Target, a thioredoxin family protein from a Spirochaetales bacterium: MSNRISQDRLAKALHDALTWSEFVDRMQVNKDRIEENFRAHQLTASDRAVLSRLPCRLTVLALVHDWCGDVAANLPILARFEEAGYIKLAILEKNPHNTDLGLLYPHRSGEVHIPIYIAYDDQLQEQGHFIERSARLDALMASWTEEFWQKNSQLTRAAEFSQLEESTKTQLLLWLNNRRNEVRDQERSDMAAWLSEGSFKK

Starting design, a 75-residue minibinder: MSLEELRQYYLQLLKEQKMEVLIFAKNEAQKNELRGEYLKVKSQAENAKSGKELEDIYNGFRKFSGKWLRKIAKE

Co-folded model of the target and the binder:
Amino acid sequence: MSNRISQDRLAKALHDALTWSEFVDRMQVNKDRIEENFRAHQLTASDRAVLSRLPCRLTVLALVHDWCGDVAANLPILARFEEAGYIKLAILEKNPHNTDLGLLYPHRSGEVHIPIYIAYDDQLQEQGHFIERSARLDALMASWTEEFWQKNSQLTRAAEFSQLEESTKTQLLLWLNNRRNEVRDQERSDMAAWLSEGSFKK
Amino acid sequence: MSLEELRQYYLQLLKEQKMEVLIFAKNEAQKNELRGEYLKVKSQAENAKSGKELEDIYNGFRKFSGKWLRKIAKE
């Protein structure tokens, strides 16, 4: 298996990367939310059992931005995995200098969606990647969105999120965040499974 | 990237920053404060002469957004 990112480019990316604390210190949006999610995520014995199957400490390169709600929700999970010694987390903020990296990992829609997490073994050979959300969480978010509209029939629904009134966007995002918080344990378990099973499946 | 490709990229980042932050406003006056700054930095980015200038404009708007968020959280 060959790396999508060349070894020279990867070395530059890792050199430029922020630590978890450096990224959080720089955040302007979602800072309280990411810190709350970090505090709320605690590794269980089941999480540790799954992660202990890793044959080495992985390096996870992350392409992120602070305004992204998915980053606020799932990057703290990886930060707990790093704290426990299972991975080394290397964080790049989305900007023109790393556009090339995002283009190598398009979402199934064909567009670049963040977060992008790329796992490497101790010889920096690519093991797998993760884009945005798990399929389970995508399905849950679609279901929760439909439930929101059923419970809020007085609000004007639109075909695209960007077309919604700003107050409706706020209510929908708060609803989705609260529902996502109810499944933190499952989201963390899915991320642990991705690292241990998806990264090393042959 | 050419300067024009960089300009379009940073204009999109500015728009995304505004969109993601604006939802926290509690009233129209707060929205107008953020929109006003956005229109100013958008114009600056449209006239910027270098990628460094574009980056500085964008980082300035990120910092403005964070300060604005902390301010409105207390109102």

The site ran across the target's loops around V29, H65 to W67 and K94 to P96, and onto the helix bearing E166, K169, T170 and L173. The binder's first helix stretched from target P96 past W67 to that helix, while its third helix faced target V29, H65, D66 and E93. Every structure here, and every gain, loss or tie in binding, was computed rather than measured.

The first variant was E16→L, in binder helix 1, where the glutamate formed a salt bridge with target K94. The complex was predicted to be looser than with the starting design. No reliable pose emerged, but leucine cannot pair with a lysine and may have been too greasy for this spot.

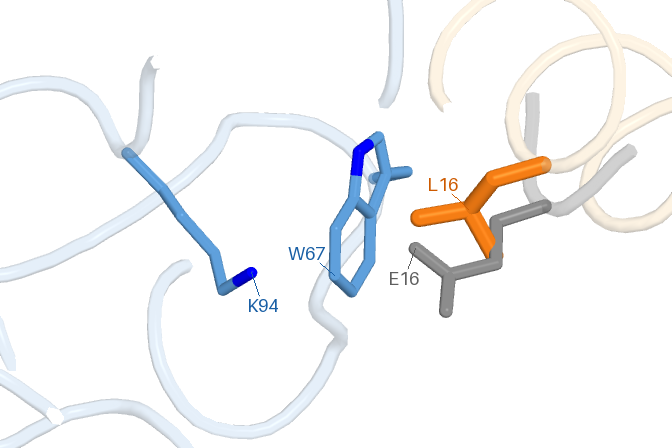
E16→L beside target W67 and K94, with the old side chain gray, the new one orange and target residues blue. Dashes in these pictures mark polar contacts in a single prediction; a bond that most other predictions lack is treated as absent in the text.

E16→Q replaced the same salt-bridging glutamate with its neutral amide. By the model's reckoning, this variant was a stronger binder than the start, and it became the working design. The glutamine rested against target W67. The bridge to target K94 thus looked dispensable, at least when the side chain stayed polar and similar in shape.

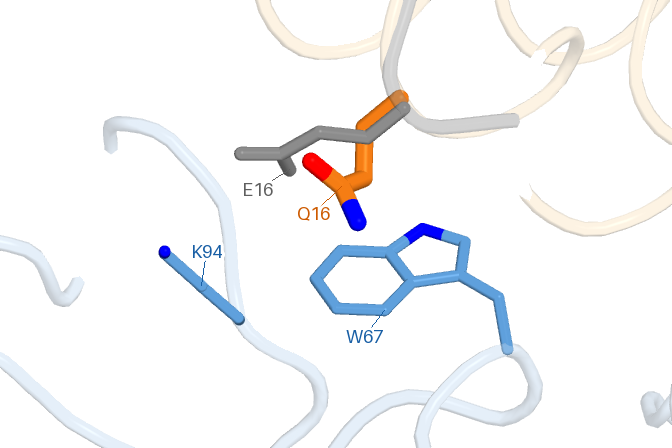
E16→Q with target W67 and K94.

Next came F61→M + R62→K in helix 3. Binder F61 had no lasting target contact, while R62 lay against target H65 and bridged to D66 and E93, close to the like charge of target R26. The pair greatly helped predicted binding and was carried forward. Binder K62 kept both bridges, packed against target Q28 and V29, and was no longer near R26; M61 still made no steady contact. Elsewhere, binder L13, Q17 and K18 picked up target H65, W67 and E166 respectively, while binder V21 lost target V29 and binder I23 lost its backbone hydrogen bond to target T170. Relief of charge repulsion is a plausible reason, though neither substitution was tested alone.

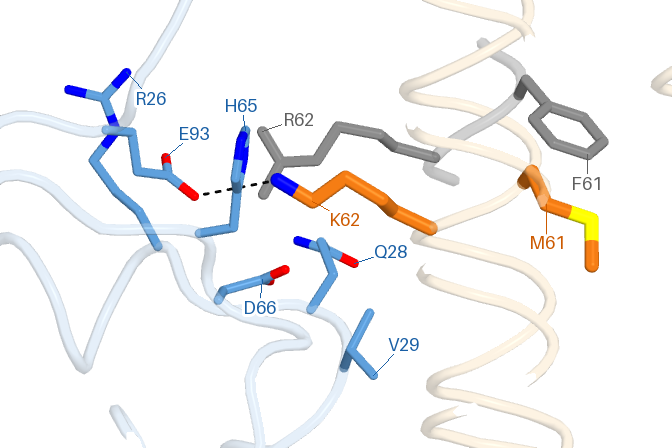
F61→M + R62→K with target R26, Q28, V29, H65, D66 and E93.

Q16→V + L69→W changed residues that rested on target W67 and V29, from helices 1 and 3 respectively. Carrying both, the binder was expected to bind far worse than the working design. It could not be placed with confidence. Valine is nonpolar and a poor helix former, and tryptophan may have been too bulky beside target V29, so either could have been responsible.

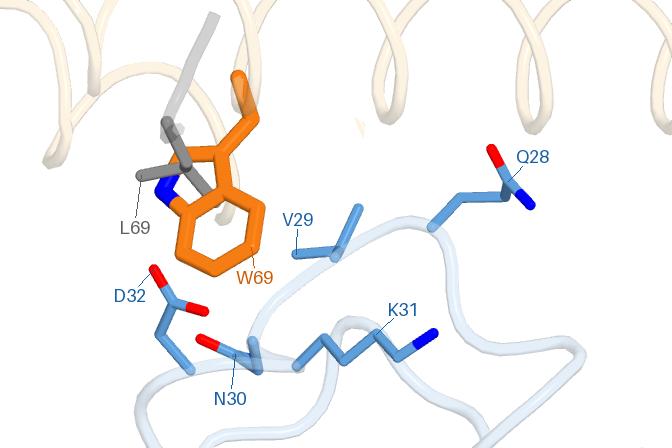
L69→W with target Q28, V29, N30, K31 and D32.

In L6→P + Y58→M, the helix 1 leucine had packed against target P96, and the helix 3 tyrosine was by then hydrogen bonded to target W67. In the prediction, this variant held the target much less tightly than the working design. There was no dependable pose to inspect. Proline could have disrupted the helix, and methionine lacks the tyrosine's hydroxyl.

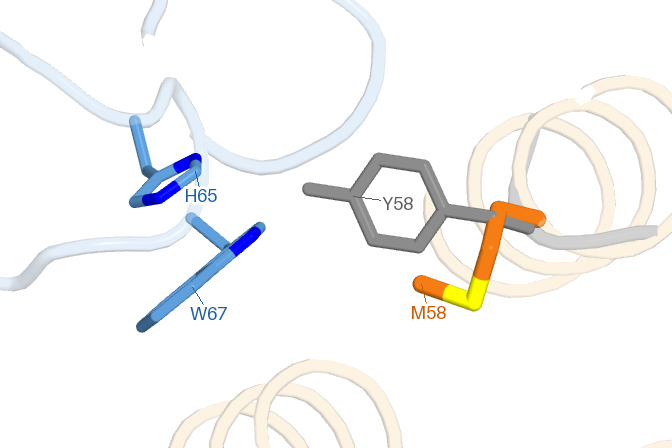
Y58→M laid onto the earlier design's pose, with target H65 and W67.

M1→W + Y58→F enlarged the binder's N-terminal loop residue, which touched target P96, and took the hydroxyl from the tyrosine bonded to target W67. Relative to the working design, modelled binding was severely impaired. The binder found no clear position. Losing the hydrogen bond could explain that, although this pair did not separate it from the effect of the tryptophan.

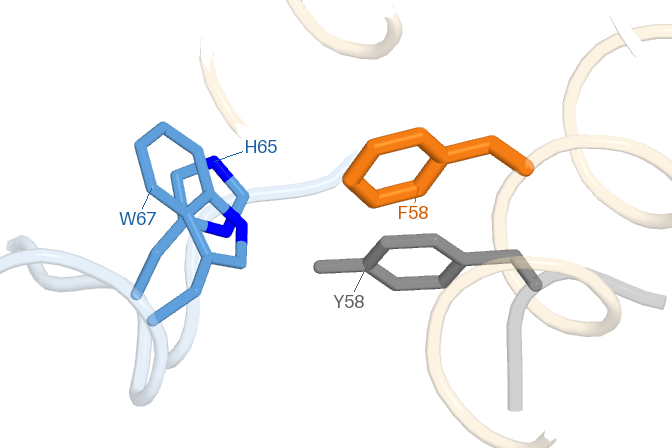
Y58→F with target H65 and W67.

K62→V replaced the lysine that lay against target Q28 and V29 and bridged to D66 and E93. The computed complex was far looser than with the working design. No trustworthy pose remained, probably because a short, uncharged side chain offered nothing to the two carboxylates.

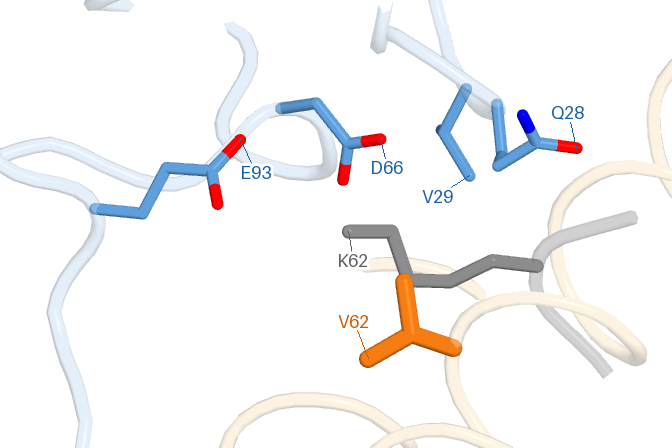
K62→V with target Q28, V29, D66 and E93.

M19→F + E20→Q altered neighbours in helix 1. Binder M19 had touched target K169 and L173, while E20 lay on target W67 and hydrogen bonded to the backbone of G69. The model rated this a much weaker binder than the working design and gave no firm placement. The rigid ring may have fitted poorly, or the amide may have been a poorer backbone partner than the carboxylate.

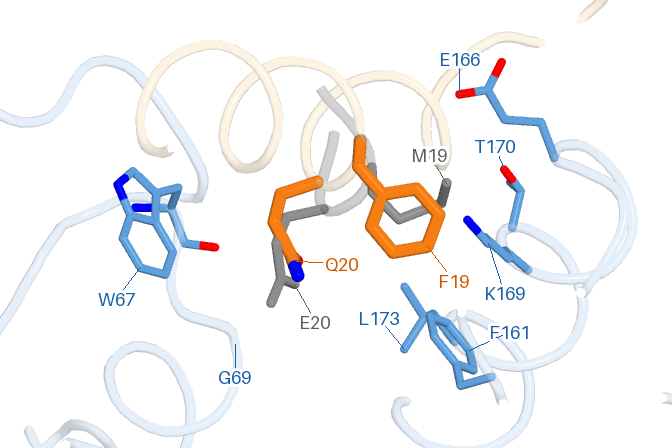
M19→F + E20→Q with target W67, G69, F161, E166, K169, T170 and L173.

Then there was Y9→I + I23→H, also in helix 1. The tyrosine had covered target N95, P96 and T99, and the isoleucine target T170, L173 and L174. The pair badly hurt predicted binding and left the pose uncertain. Plausibly, isoleucine could not replace a flat ring against proline, or histidine was too polar for the target's leucines.

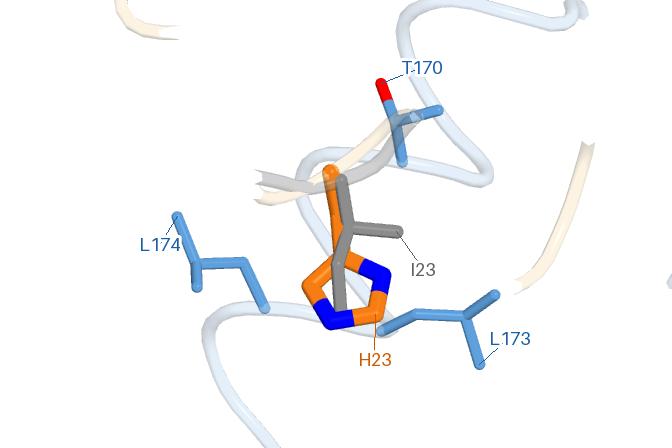
I23→H laid onto the earlier design's pose, with target T170, L173 and L174.

K62→Q put a fairly long, neutral, polar side chain in place of the lysine bridging target D66 and E93. With it, the binder was predicted to bind far worse than the working design. No convincing pose was found. Together with the valine result, this suggested that the position needed positive charge and that polarity alone would not do.

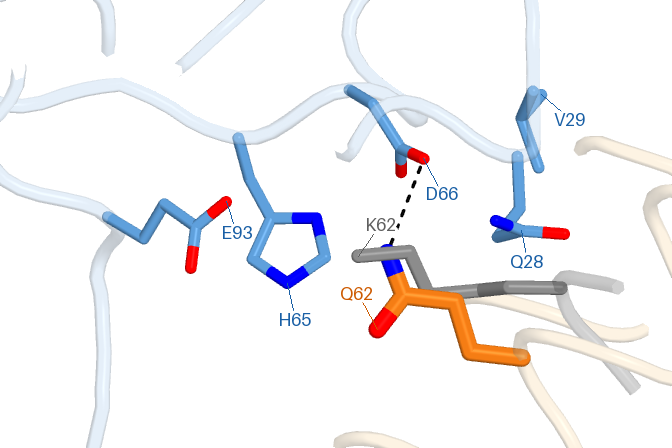
K62→Q with target Q28, V29, H65, D66 and E93.

Y58→M + S65→D changed the tyrosine bonded to target W67 and a helix 3 serine that only grazed target V29. This variant was expected to bind much less tightly than the working design. Its contacts could not be read reliably. The missing hydrogen bond was again a suspect, as was a new charge beside a hydrophobic valine.

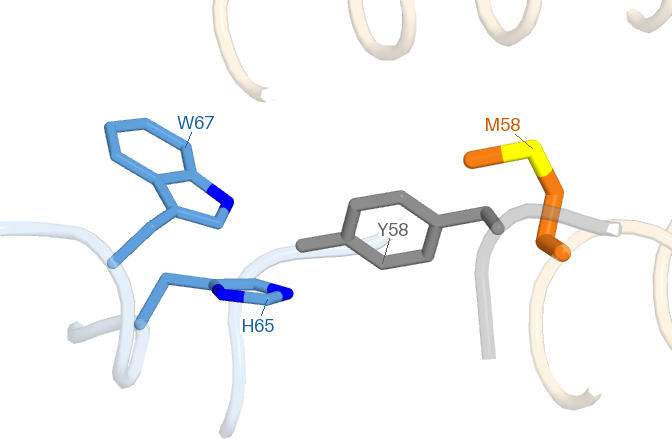
Y58→M with target H65 and W67.

Y58→S, on its own, shrank the hydrogen-bonding partner of target W67 while keeping a hydroxyl. Computed binding was heavily impaired relative to the working design. The serine made no lasting target contact, and binder K62 lost touch with target V29. The hydroxyl apparently needed the ring's reach, which also fits the variants containing methionine or phenylalanine here.

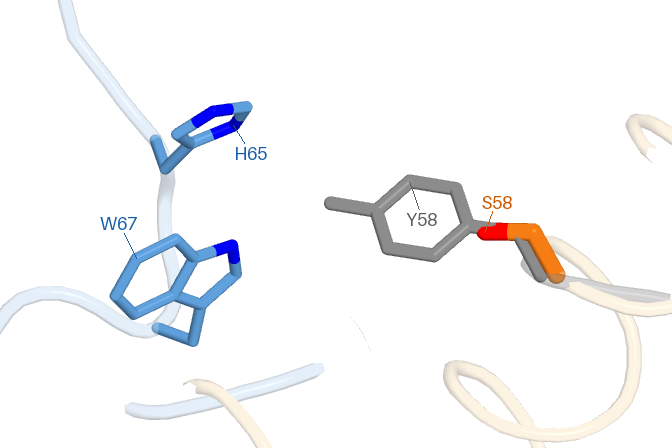
Y58→S with target H65 and W67.

L69→K + R70→N sat late in helix 3, where the leucine packed against target V29 and the arginine just brushed target Q28 and D32. The predicted complex was much looser than with the working design, and had no well-defined pose. Putting a charge into a hydrophobic contact may have been the cost, though the asparagine could also have contributed.

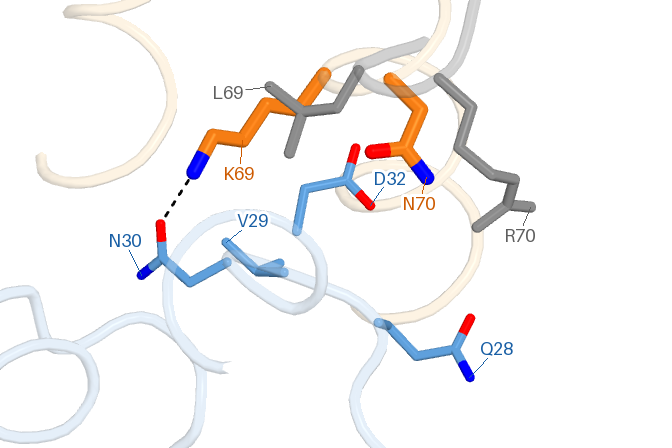
L69→K + R70→N with target Q28, V29, N30 and D32.

Q16→E + K31→A restored the original glutamate where glutamine lay on target W67, and trimmed a helix 2 lysine that had once bridged to target E166 but no longer held a steady contact. By the model's estimate, this was a stronger binder, and it became the working design. Binder E16 stayed on target W67, A31 made no regular contact, and binder M19 lost target L173. These contacts do not explain the gain, and neither substitution can take sole credit.

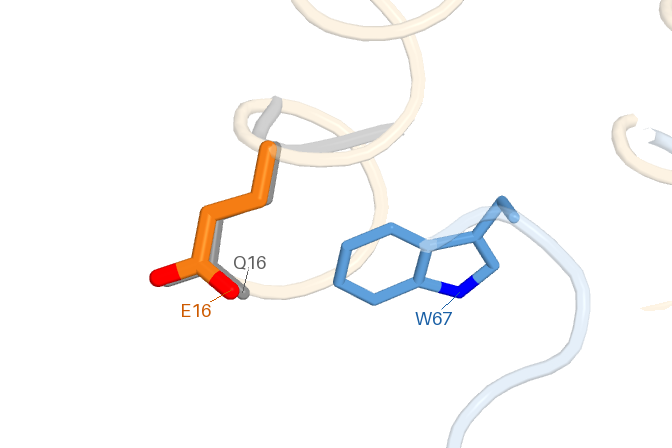
Q16→E with target W67.

Y9→S + E16→P followed, replacing the helix 1 residues that lay on target N95, P96 and T99 and on target W67, respectively. It hurt modelled binding severely. The pose shifted, with the serine keeping only target P96 and the proline still on W67. Binder L13 moved from target H65 to N95 and P96, binder K18 lost its bridge to target E166, and binder L22 left target T170. The lost ring, a proline-distorted helix, or both could have caused the slip.

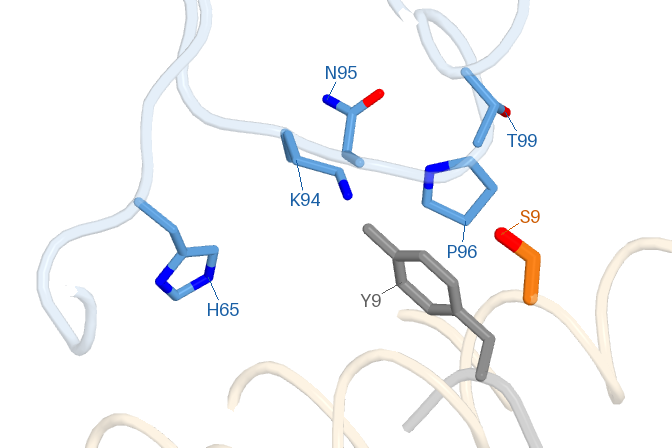
Y9→S with target H65, K94, N95, P96 and T99.

K62→E reversed the charge that paired with target D66 and E93. Bearing it, the binder was computed to bind far worse than the working design. No credible pose resulted, consistent with repulsion among the carboxylates and with the earlier neutral replacements.

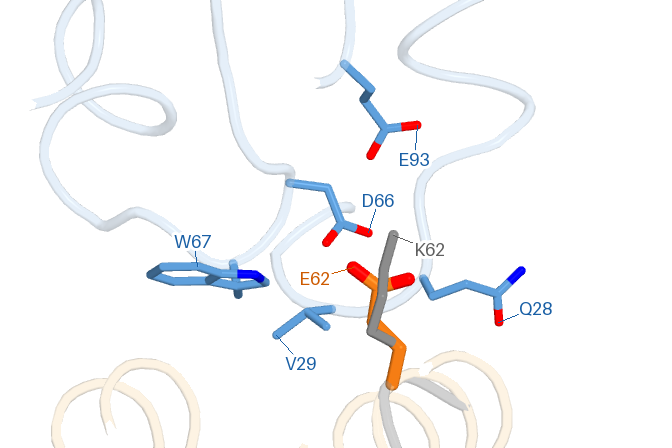
K62→E laid onto the earlier design's pose, with target Q28, V29, D66, W67 and E93.

M1→W + S65→M enlarged the terminal residue on target P96 and the helix 3 serine that now rested on target V29. This variant was predicted to bind less tightly than the working design. The tryptophan touched target T99 instead, and the methionine stayed on V29. Binder Y9 lost target T99, and binder K62 traded packing on target V29 for D66. The larger side chains may have displaced useful neighbours.

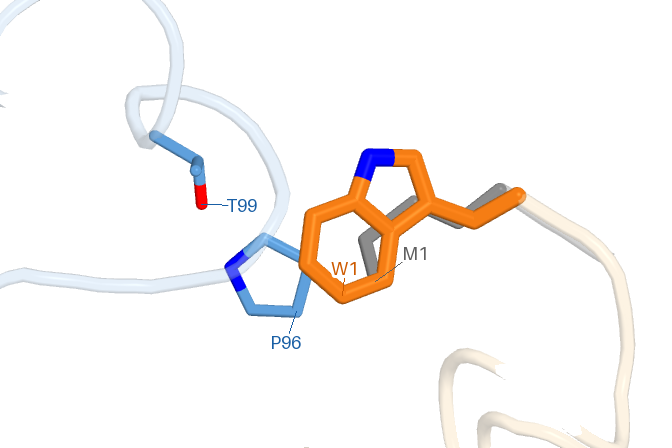
M1→W with target P96 and T99.

L13→E put a charge in helix 1 where leucine lay against target H65 and W67. Predicted binding was essentially unchanged, and the working design stayed as it was. The glutamate packed against and hydrogen bonded to target H65 and bridged to K94, but no longer touched W67. The polar gains may have roughly offset the lost packing and the cost of desolvating a charge.

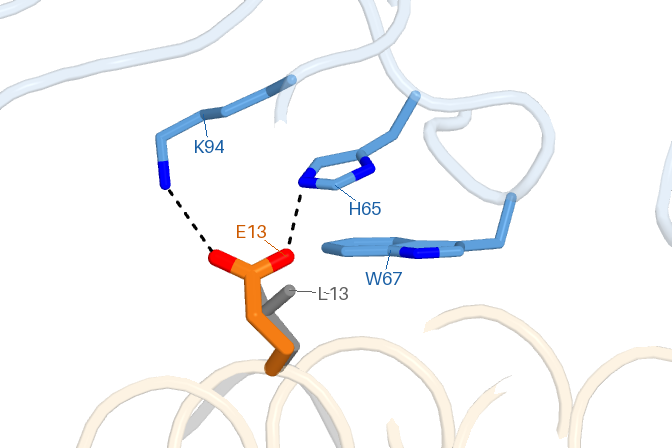
L13→E with target H65, W67 and K94.

The best design was the start plus K31→A + F61→M + R62→K, with position 16 back at glutamate. It had a confidently modelled interface and was predicted to bind far better than the start.

Final sequence: MSLEELRQYYLQLLKEQKMEVLIFAKNEAQANELRGEYLKVKSQAENAKSGKELEDIYNGMKKFSGKWLRKIAKE

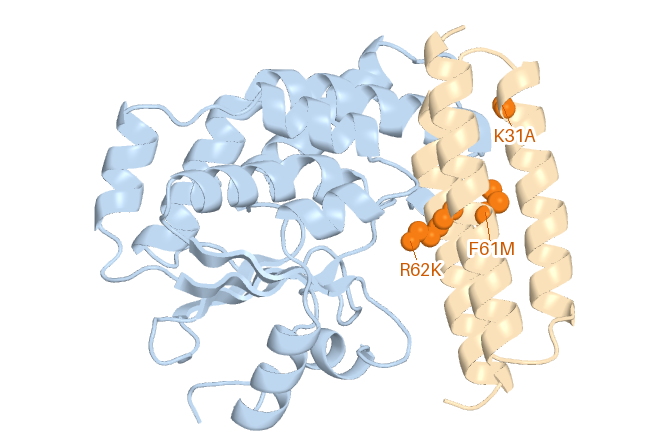
The whole final complex, with the target pale blue, the binder pale orange and the side chains that differ from the start as orange spheres.

For this target, the predictions most clearly favored two features of binder helix 3: a positive charge at 62, lysine in the best design, facing target D66 and E93, and a tyrosine at 58 to hydrogen bond with target W67. At binder position 16 they favored a polar glutamate or glutamine, while position 13 accepted either leucine or glutamate.

The remaining preferences came from paired substitutions and are less certain. The predictions favored keeping binder Y9 over target P96, hydrophobic M19 and I23 against the target helix spanning E166 to L174, and binder E20 at the backbone of target G69. Beside target V29, they favored a small residue at 65 and leucine at 69. They argued against a neutral or acidic residue at 62 and a short one at 58 and, more tentatively, against prolines in helix 1, tryptophan at the N terminus, and added bulk or charge at 65 and 69.